An antibody Fv against an acyl carrier protein from Paenibacillus

The starting design was an antibody Fv set against a Paenibacillus acyl carrier protein, with heavy-chain loops supplying much of the interface.

Target sequence: MTRSEIEAKLKQIIIDTLKDEIALEHLNLEDKFEELGINSVIFIKTVVMIELDFNIEFDDSDLNVANFTDLKSLTDHVERKVNSAL

Starting design: VH: EVQLVESGGGVVQPGGSLRLSCAVSGFTVSSHNMHWVRQAPGKGLDWVSLITRLLDLGYYADSVKGRFTISRDSSKNSLYLQMNSLRTEDTALYYCAKEGRFGSGSGLMALAIWGQGTMVTVSS VL: DIQMTQSPSSLSASVGDRVTITCRASQSIYSNLNWYQQKPGKAPKLLIYVASRLQSGVPSRFSGSGSGTDFTLTISSLQPEDFATYYCQQSYDYLLTFGPGTKVDIK

Binder residues carry H: (heavy) or L: (light), and target residues have no prefix. Numbering is sequential along each chain, not by an antibody scheme. All structures and outcomes here were computed, and none was measured.

CDR-H2 lay along the target helix bearing Ile44, Val48 and Leu52, and extended H:Arg53 to Glu51 and Glu57. CDR-H3 followed the loop from Asn55 to Glu57. The light chain also met Asn55, along with both ends of the target. This design served as the first lead, and each mutant was built on and compared with the current lead.

Mutant 1. Asparagine in place of H:Gly107 was, in a word, neutral in the prediction. A backbone hydrogen bond to Asn55 gave way to side-chain packing against Ile56, apparently an even exchange. Glycine was kept.

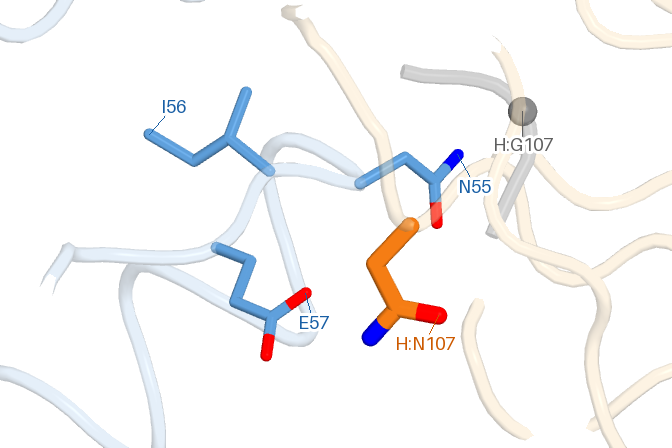
Asparagine (orange) in place of H:Gly107 (gray, overlaid on the new pose), with target Asn55, Ile56 and Glu57 in blue. Each close-up shows one of several predicted models, with close polar atoms joined by dashes; a bond that most other predictions lack is treated as absent in the text.

Mutant 2. Phenylalanine in place of L:Arg53, in CDR-L2, probably made no real difference to predicted affinity. Arginine had hydrogen-bonded to the backbone of Ala85 and Leu86. The ring could not, but rested against Leu86, which may have compensated. Arginine stayed.

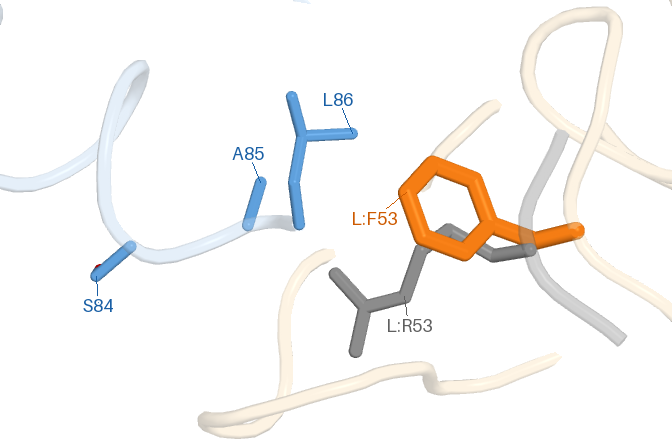
Phenylalanine in place of L:Arg53, with target Ser84, Ala85 and Leu86.

Mutant 3. Valine in place of H:Asn33, with glutamine in place of L:Asn32, gave a large predicted loss. The original residues had grazed Leu52 and hydrogen-bonded to Asn55, respectively. The mutant could not be placed reliably on the target, so neither change could be singled out, and both were dropped.

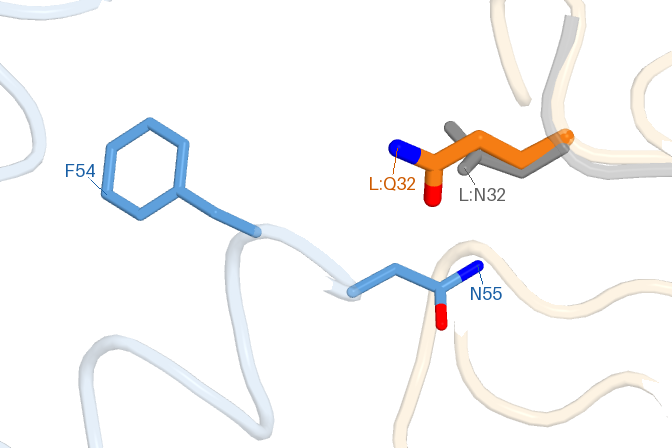
Glutamine in place of L:Asn32, overlaid on the earlier pose, with target Phe54 and Asn55.

Mutant 4. Phenylalanine in place of H:Tyr59, with threonine in place of L:Val50, was neutral overall in the model. The ring still covered Leu52, suggesting that the hydroxyl was dispensable, while threonine lost valine's faint contact with Leu86. Neither was adopted.

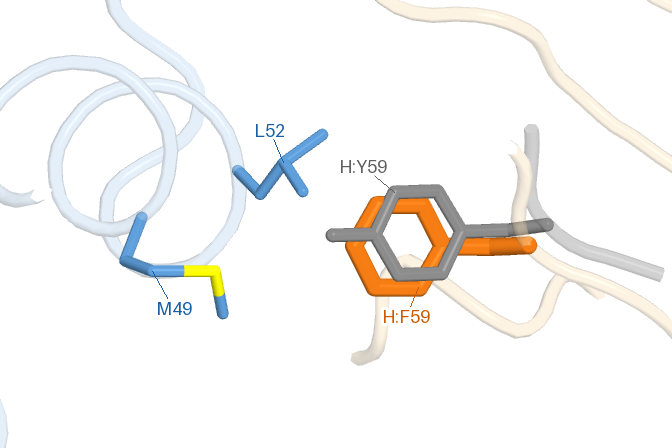
Phenylalanine in place of H:Tyr59, with target Met49 and Leu52.

Mutant 5. Phenylalanine in place of H:Tyr59, now with aspartate in place of H:Arg101, probably left predicted affinity unchanged. Arginine's salt bridge and packing with Glu57 vanished, while the ring added Met49 and H:Leu50 reached Leu52. Either the bridge mattered little or the new packing offset it. The current lead stood.

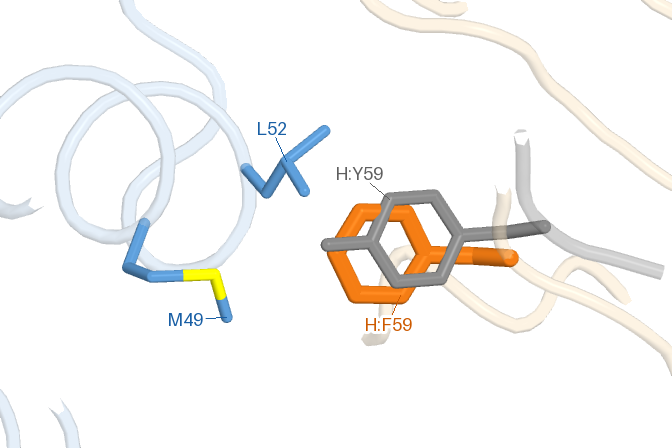
Phenylalanine in place of H:Tyr59, with target Met49 and Leu52.

Mutant 6. Proline in place of H:Leu57, with leucine in place of L:Arg53, gave a predicted loss. Neither held a lasting contact, whereas the originals had brushed Val48 and bonded to the target's tail. H:Thr52 also left Val48, so proline may have distorted CDR-H2, although its effect was not isolated. Both were discarded.

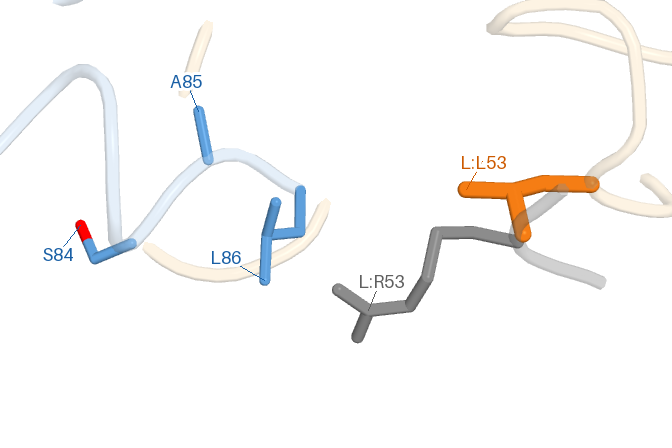
Leucine in place of L:Arg53, with target Ser84, Ala85 and Leu86.

Mutant 7. Glycine in place of H:Ser106 was, in short, computed to be neutral. Serine's contact with Ala85 disappeared, which suggested that it had contributed little. Serine remained.

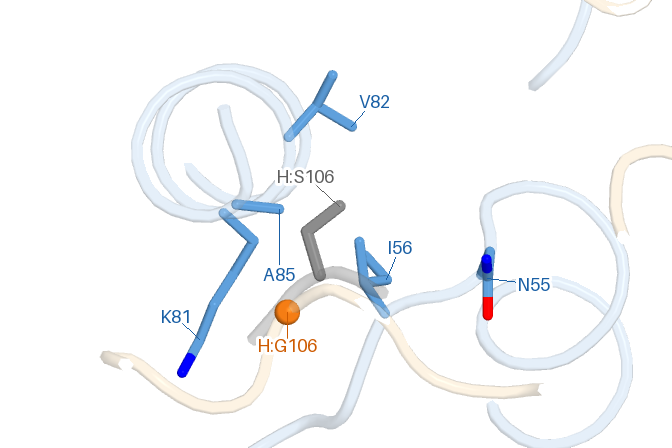
Glycine in place of H:Ser106, with target Asn55, Ile56 and Ala85.

Mutant 8. Histidine in place of H:Arg53 probably lowered predicted affinity. Arginine had formed salt bridges with Glu51 and Glu57 and a hydrogen bond to the Phe58 backbone. Histidine, shorter and mostly uncharged, managed only a hydrogen bond to Glu51 and was rejected.

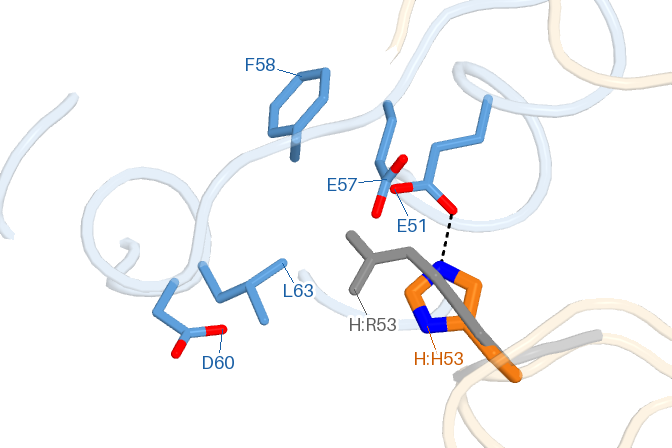
Histidine in place of H:Arg53, with target Glu51, Glu57 and Phe58.

Mutant 9. Aspartate in place of L:Tyr92, in CDR-L3, gave a predicted gain. Tyrosine had only skimmed Lys9 and Asp53, whereas the carboxylate formed a salt bridge with Lys9, the likely source of the improvement. This mutant became the current lead.

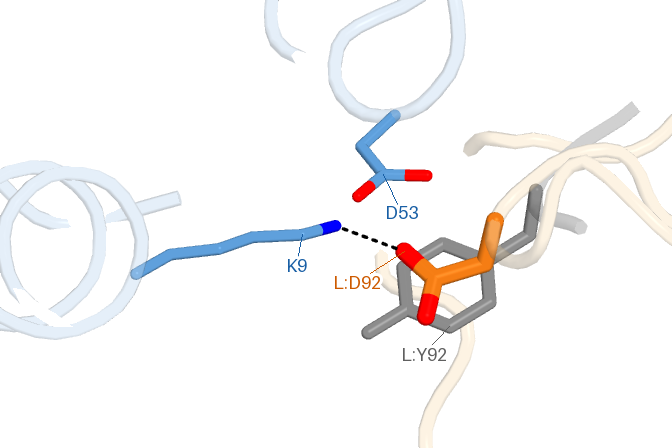
Aspartate in place of L:Tyr92, with target Lys9 and Asp53.

Mutant 10. Glycine in place of L:Ser91 was, in a word, worse in the prediction. Serine had hydrogen-bonded to Asn55 through both side chain and backbone, but glycine hardly reached it. H:Gly107 also lost its bond to Asn55, suggesting that serine supported a wider network. Serine was retained.

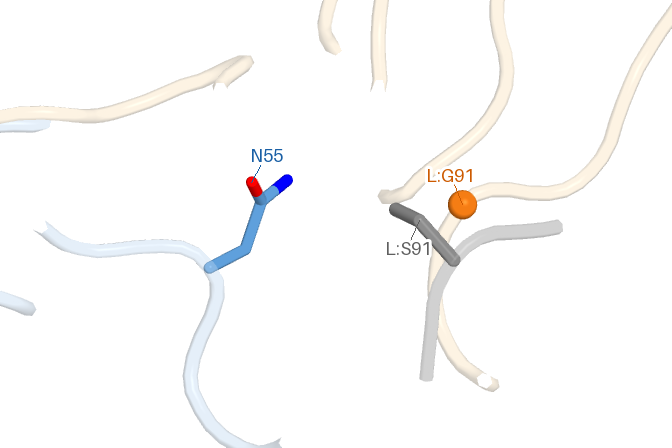
Glycine in place of L:Ser91, with target Asn55.

Mutant 11. Valine in place of H:Thr52 probably cost a great deal of predicted affinity. It met Val48 and Leu52 just as threonine had, so local contacts did not explain the result. CDR-H3, however, lost backbone bonds to Asn55 and Glu57 and its contact with Ala85. The hydroxyl may have helped to organize the loops, and threonine was kept.

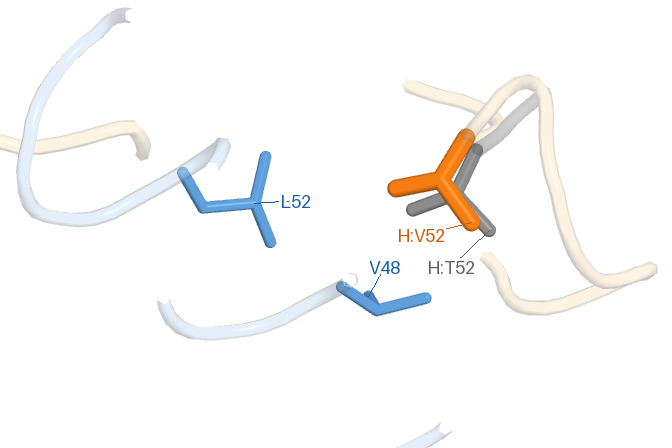
Valine in place of H:Thr52, with target Val48 and Leu52.

Mutant 12. Aspartate in place of H:Ser106 gave a predicted gain. It lay against Ala85 as serine had, while H:Leu55 slipped from Val48 and L:Arg53 stopped resting on Leu86. The contacts did not account for the gain. This mutant, which retained L:Asp92, became the current lead.

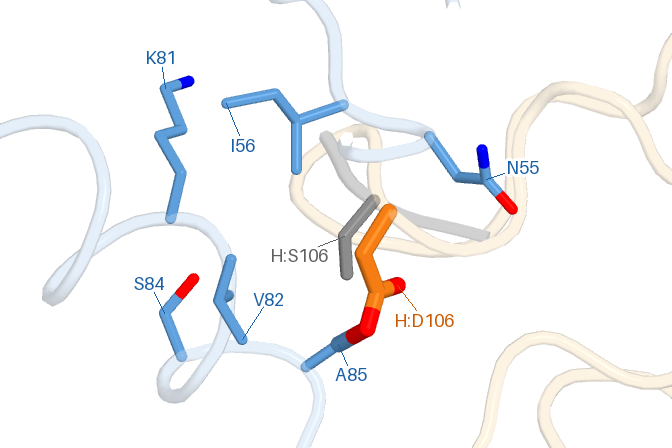
Aspartate in place of H:Ser106, with target Lys81, Ser84 and Ala85.

Mutant 13. Methionine in place of H:Leu54, with tyrosine in place of H:Asp106, was, in short, much worse in the model. Methionine added Ile44 and Val47 to leucine's partners, Val48 and Leu63, and tyrosine added Ile56 to Ala85. Yet the hydrogen bonds around Asn55 were rearranged, and L:Ser91 lost its backbone bond there. The extra bulk may have shifted the fit, but blame could not be apportioned. Both were dropped.

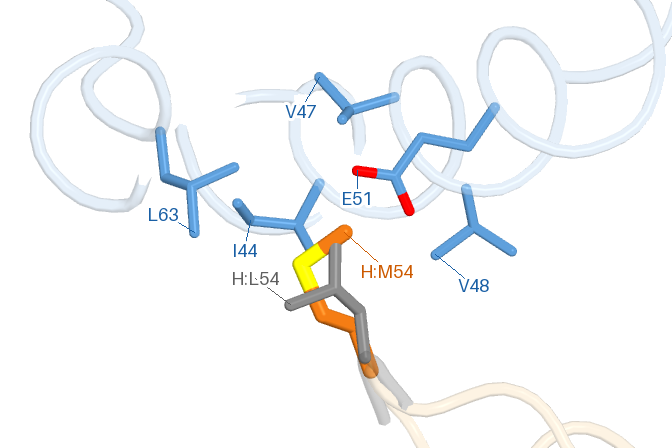
Methionine in place of H:Leu54, with target Ile44, Val47, Val48 and Leu63.

Mutant 14. Isoleucine in place of H:Leu108, with leucine in place of L:Ser31, probably reduced predicted affinity. H:Leu108 had bonded to the Asn55 backbone and lain along Asn55, Ile56 and Glu57. Isoleucine kept no stable contact, and H:Gly107 lost its bond to Asn55. L:Leu31 merely brushed Leu86, where serine had made no contact. The pair was not adopted.

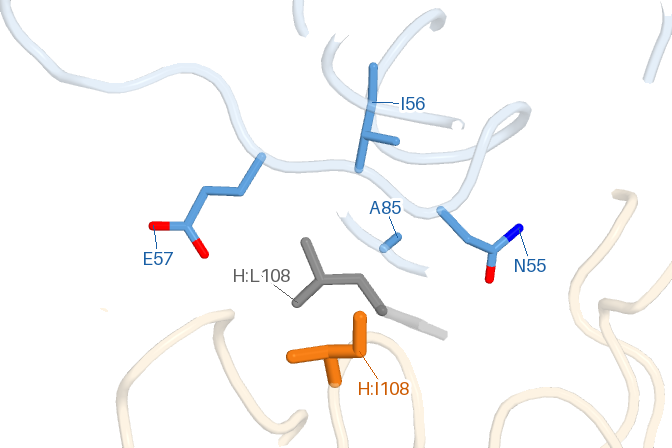
Isoleucine in place of H:Leu108, with target Asn55, Ile56 and Glu57.

Mutant 15. Isoleucine in place of H:Leu108, this time with arginine in place of L:Val50, gave a predicted gain. Isoleucine preserved the packing from Asn55 to Glu57, although the backbone bonds from H:108 and H:Gly107 were lost. Arginine hydrogen-bonded to the Asn55 backbone, which valine had not reached. The contrast with mutant 14 suggested that isoleucine's fit depended on the accompanying change, but neither was tested alone. Both entered the current lead.

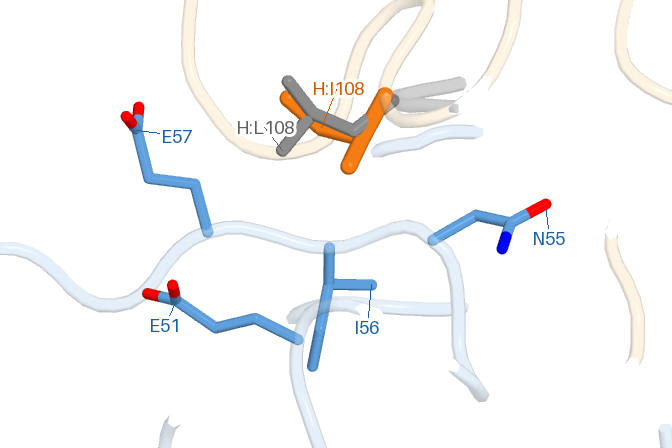
Isoleucine in place of H:Leu108, with target Asn55, Ile56 and Glu57.

Mutant 16. Leucine in place of H:Arg53 was, in brief, far worse in the prediction, and yielded no reliable pose. In the current lead, arginine formed salt bridges with Glu51, Glu57 and Asp60. As with histidine, the loss suggested that this acidic cluster needed a long, positive side chain. Arginine stayed.

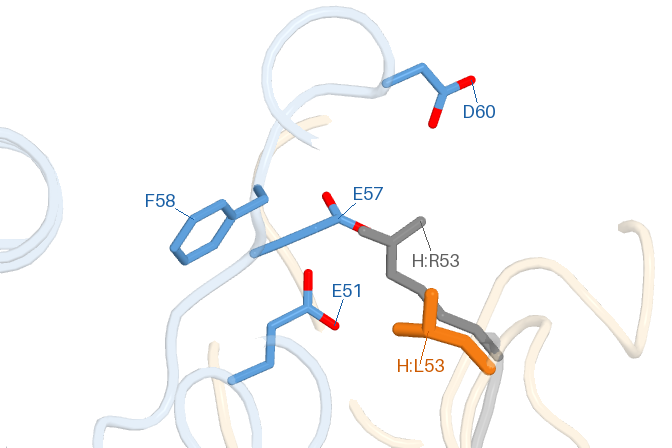
Leucine in place of H:Arg53, overlaid on the earlier pose, with target Glu51, Glu57 and Asp60.

Mutant 17. Lysine in place of H:Leu54 probably caused a large drop in predicted affinity. It kept Leu63 but lost Val48, and neighbouring H:Arg53 no longer lay against Glu57. A charge was presumably ill suited to this hydrophobic patch. Leucine was kept.

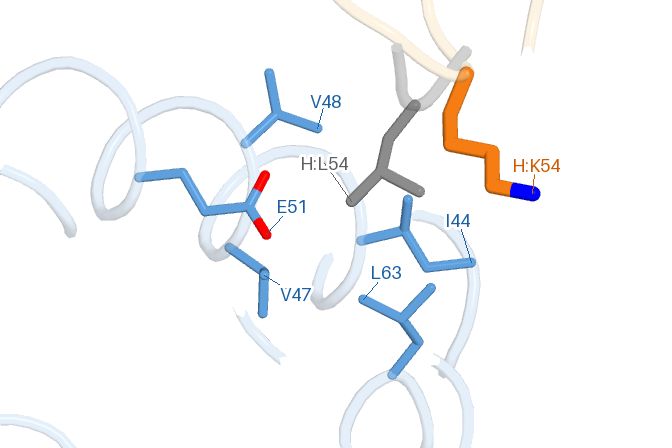
Lysine in place of H:Leu54, with target Ile44, Val48 and Leu63.

The best design overall was mutant 15, carrying L:Asp92, H:Asp106, H:Ile108 and L:Arg50. It was predicted to be far better than the start, and its interface was modelled with confidence.

Final design: VH: EVQLVESGGGVVQPGGSLRLSCAVSGFTVSSHNMHWVRQAPGKGLDWVSLITRLLDLGYYADSVKGRFTISRDSSKNSLYLQMNSLRTEDTALYYCAKEGRFGSGDGIMALAIWGQGTMVTVSS VL: DIQMTQSPSSLSASVGDRVTITCRASQSIYSNLNWYQQKPGKAPKLLIYRASRLQSGVPSRFSGSGSGTDFTLTISSLQPEDFATYYCQQSDDYLLTFGPGTKVDIK

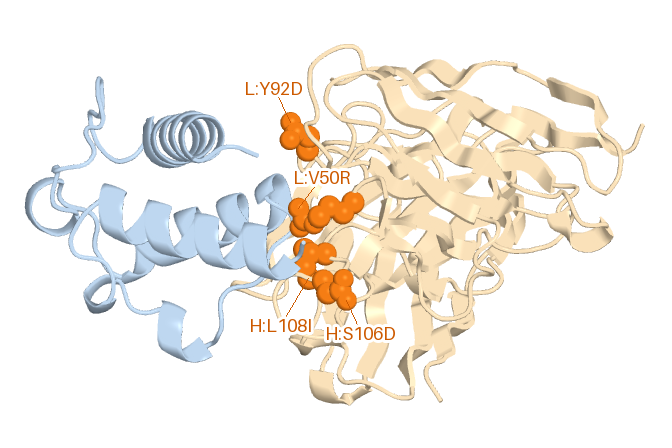
The final complex, with the target pale blue, the binder pale orange and the changed side chains as orange spheres.

The predictions favored a binder that covered the target's hydrophobic helix face and met the adjoining polar loop with matched partners. Val48 and Leu63 suited leucine at H:54, and Met49 and Leu52 accepted an aromatic ring at H:59, with or without a hydroxyl. The cluster of Glu51, Glu57 and Asp60 favored arginine at H:53, and Lys9 favored aspartate at L:92. Asn55 drew hydrogen bonds from serine at L:91 and arginine at L:50, the latter adopted together with isoleucine at H:108 along the same loop. Threonine at H:52 and aspartate at H:106 were preferred for less evident reasons.

The predictions argued against shortening or neutralizing H:Arg53, putting lysine at H:54, and removing the hydroxyl of H:Thr52 or L:Ser91. Extra hydrophobic contact did not by itself ensure a gain, particularly when the bonding around Asn55 was disturbed.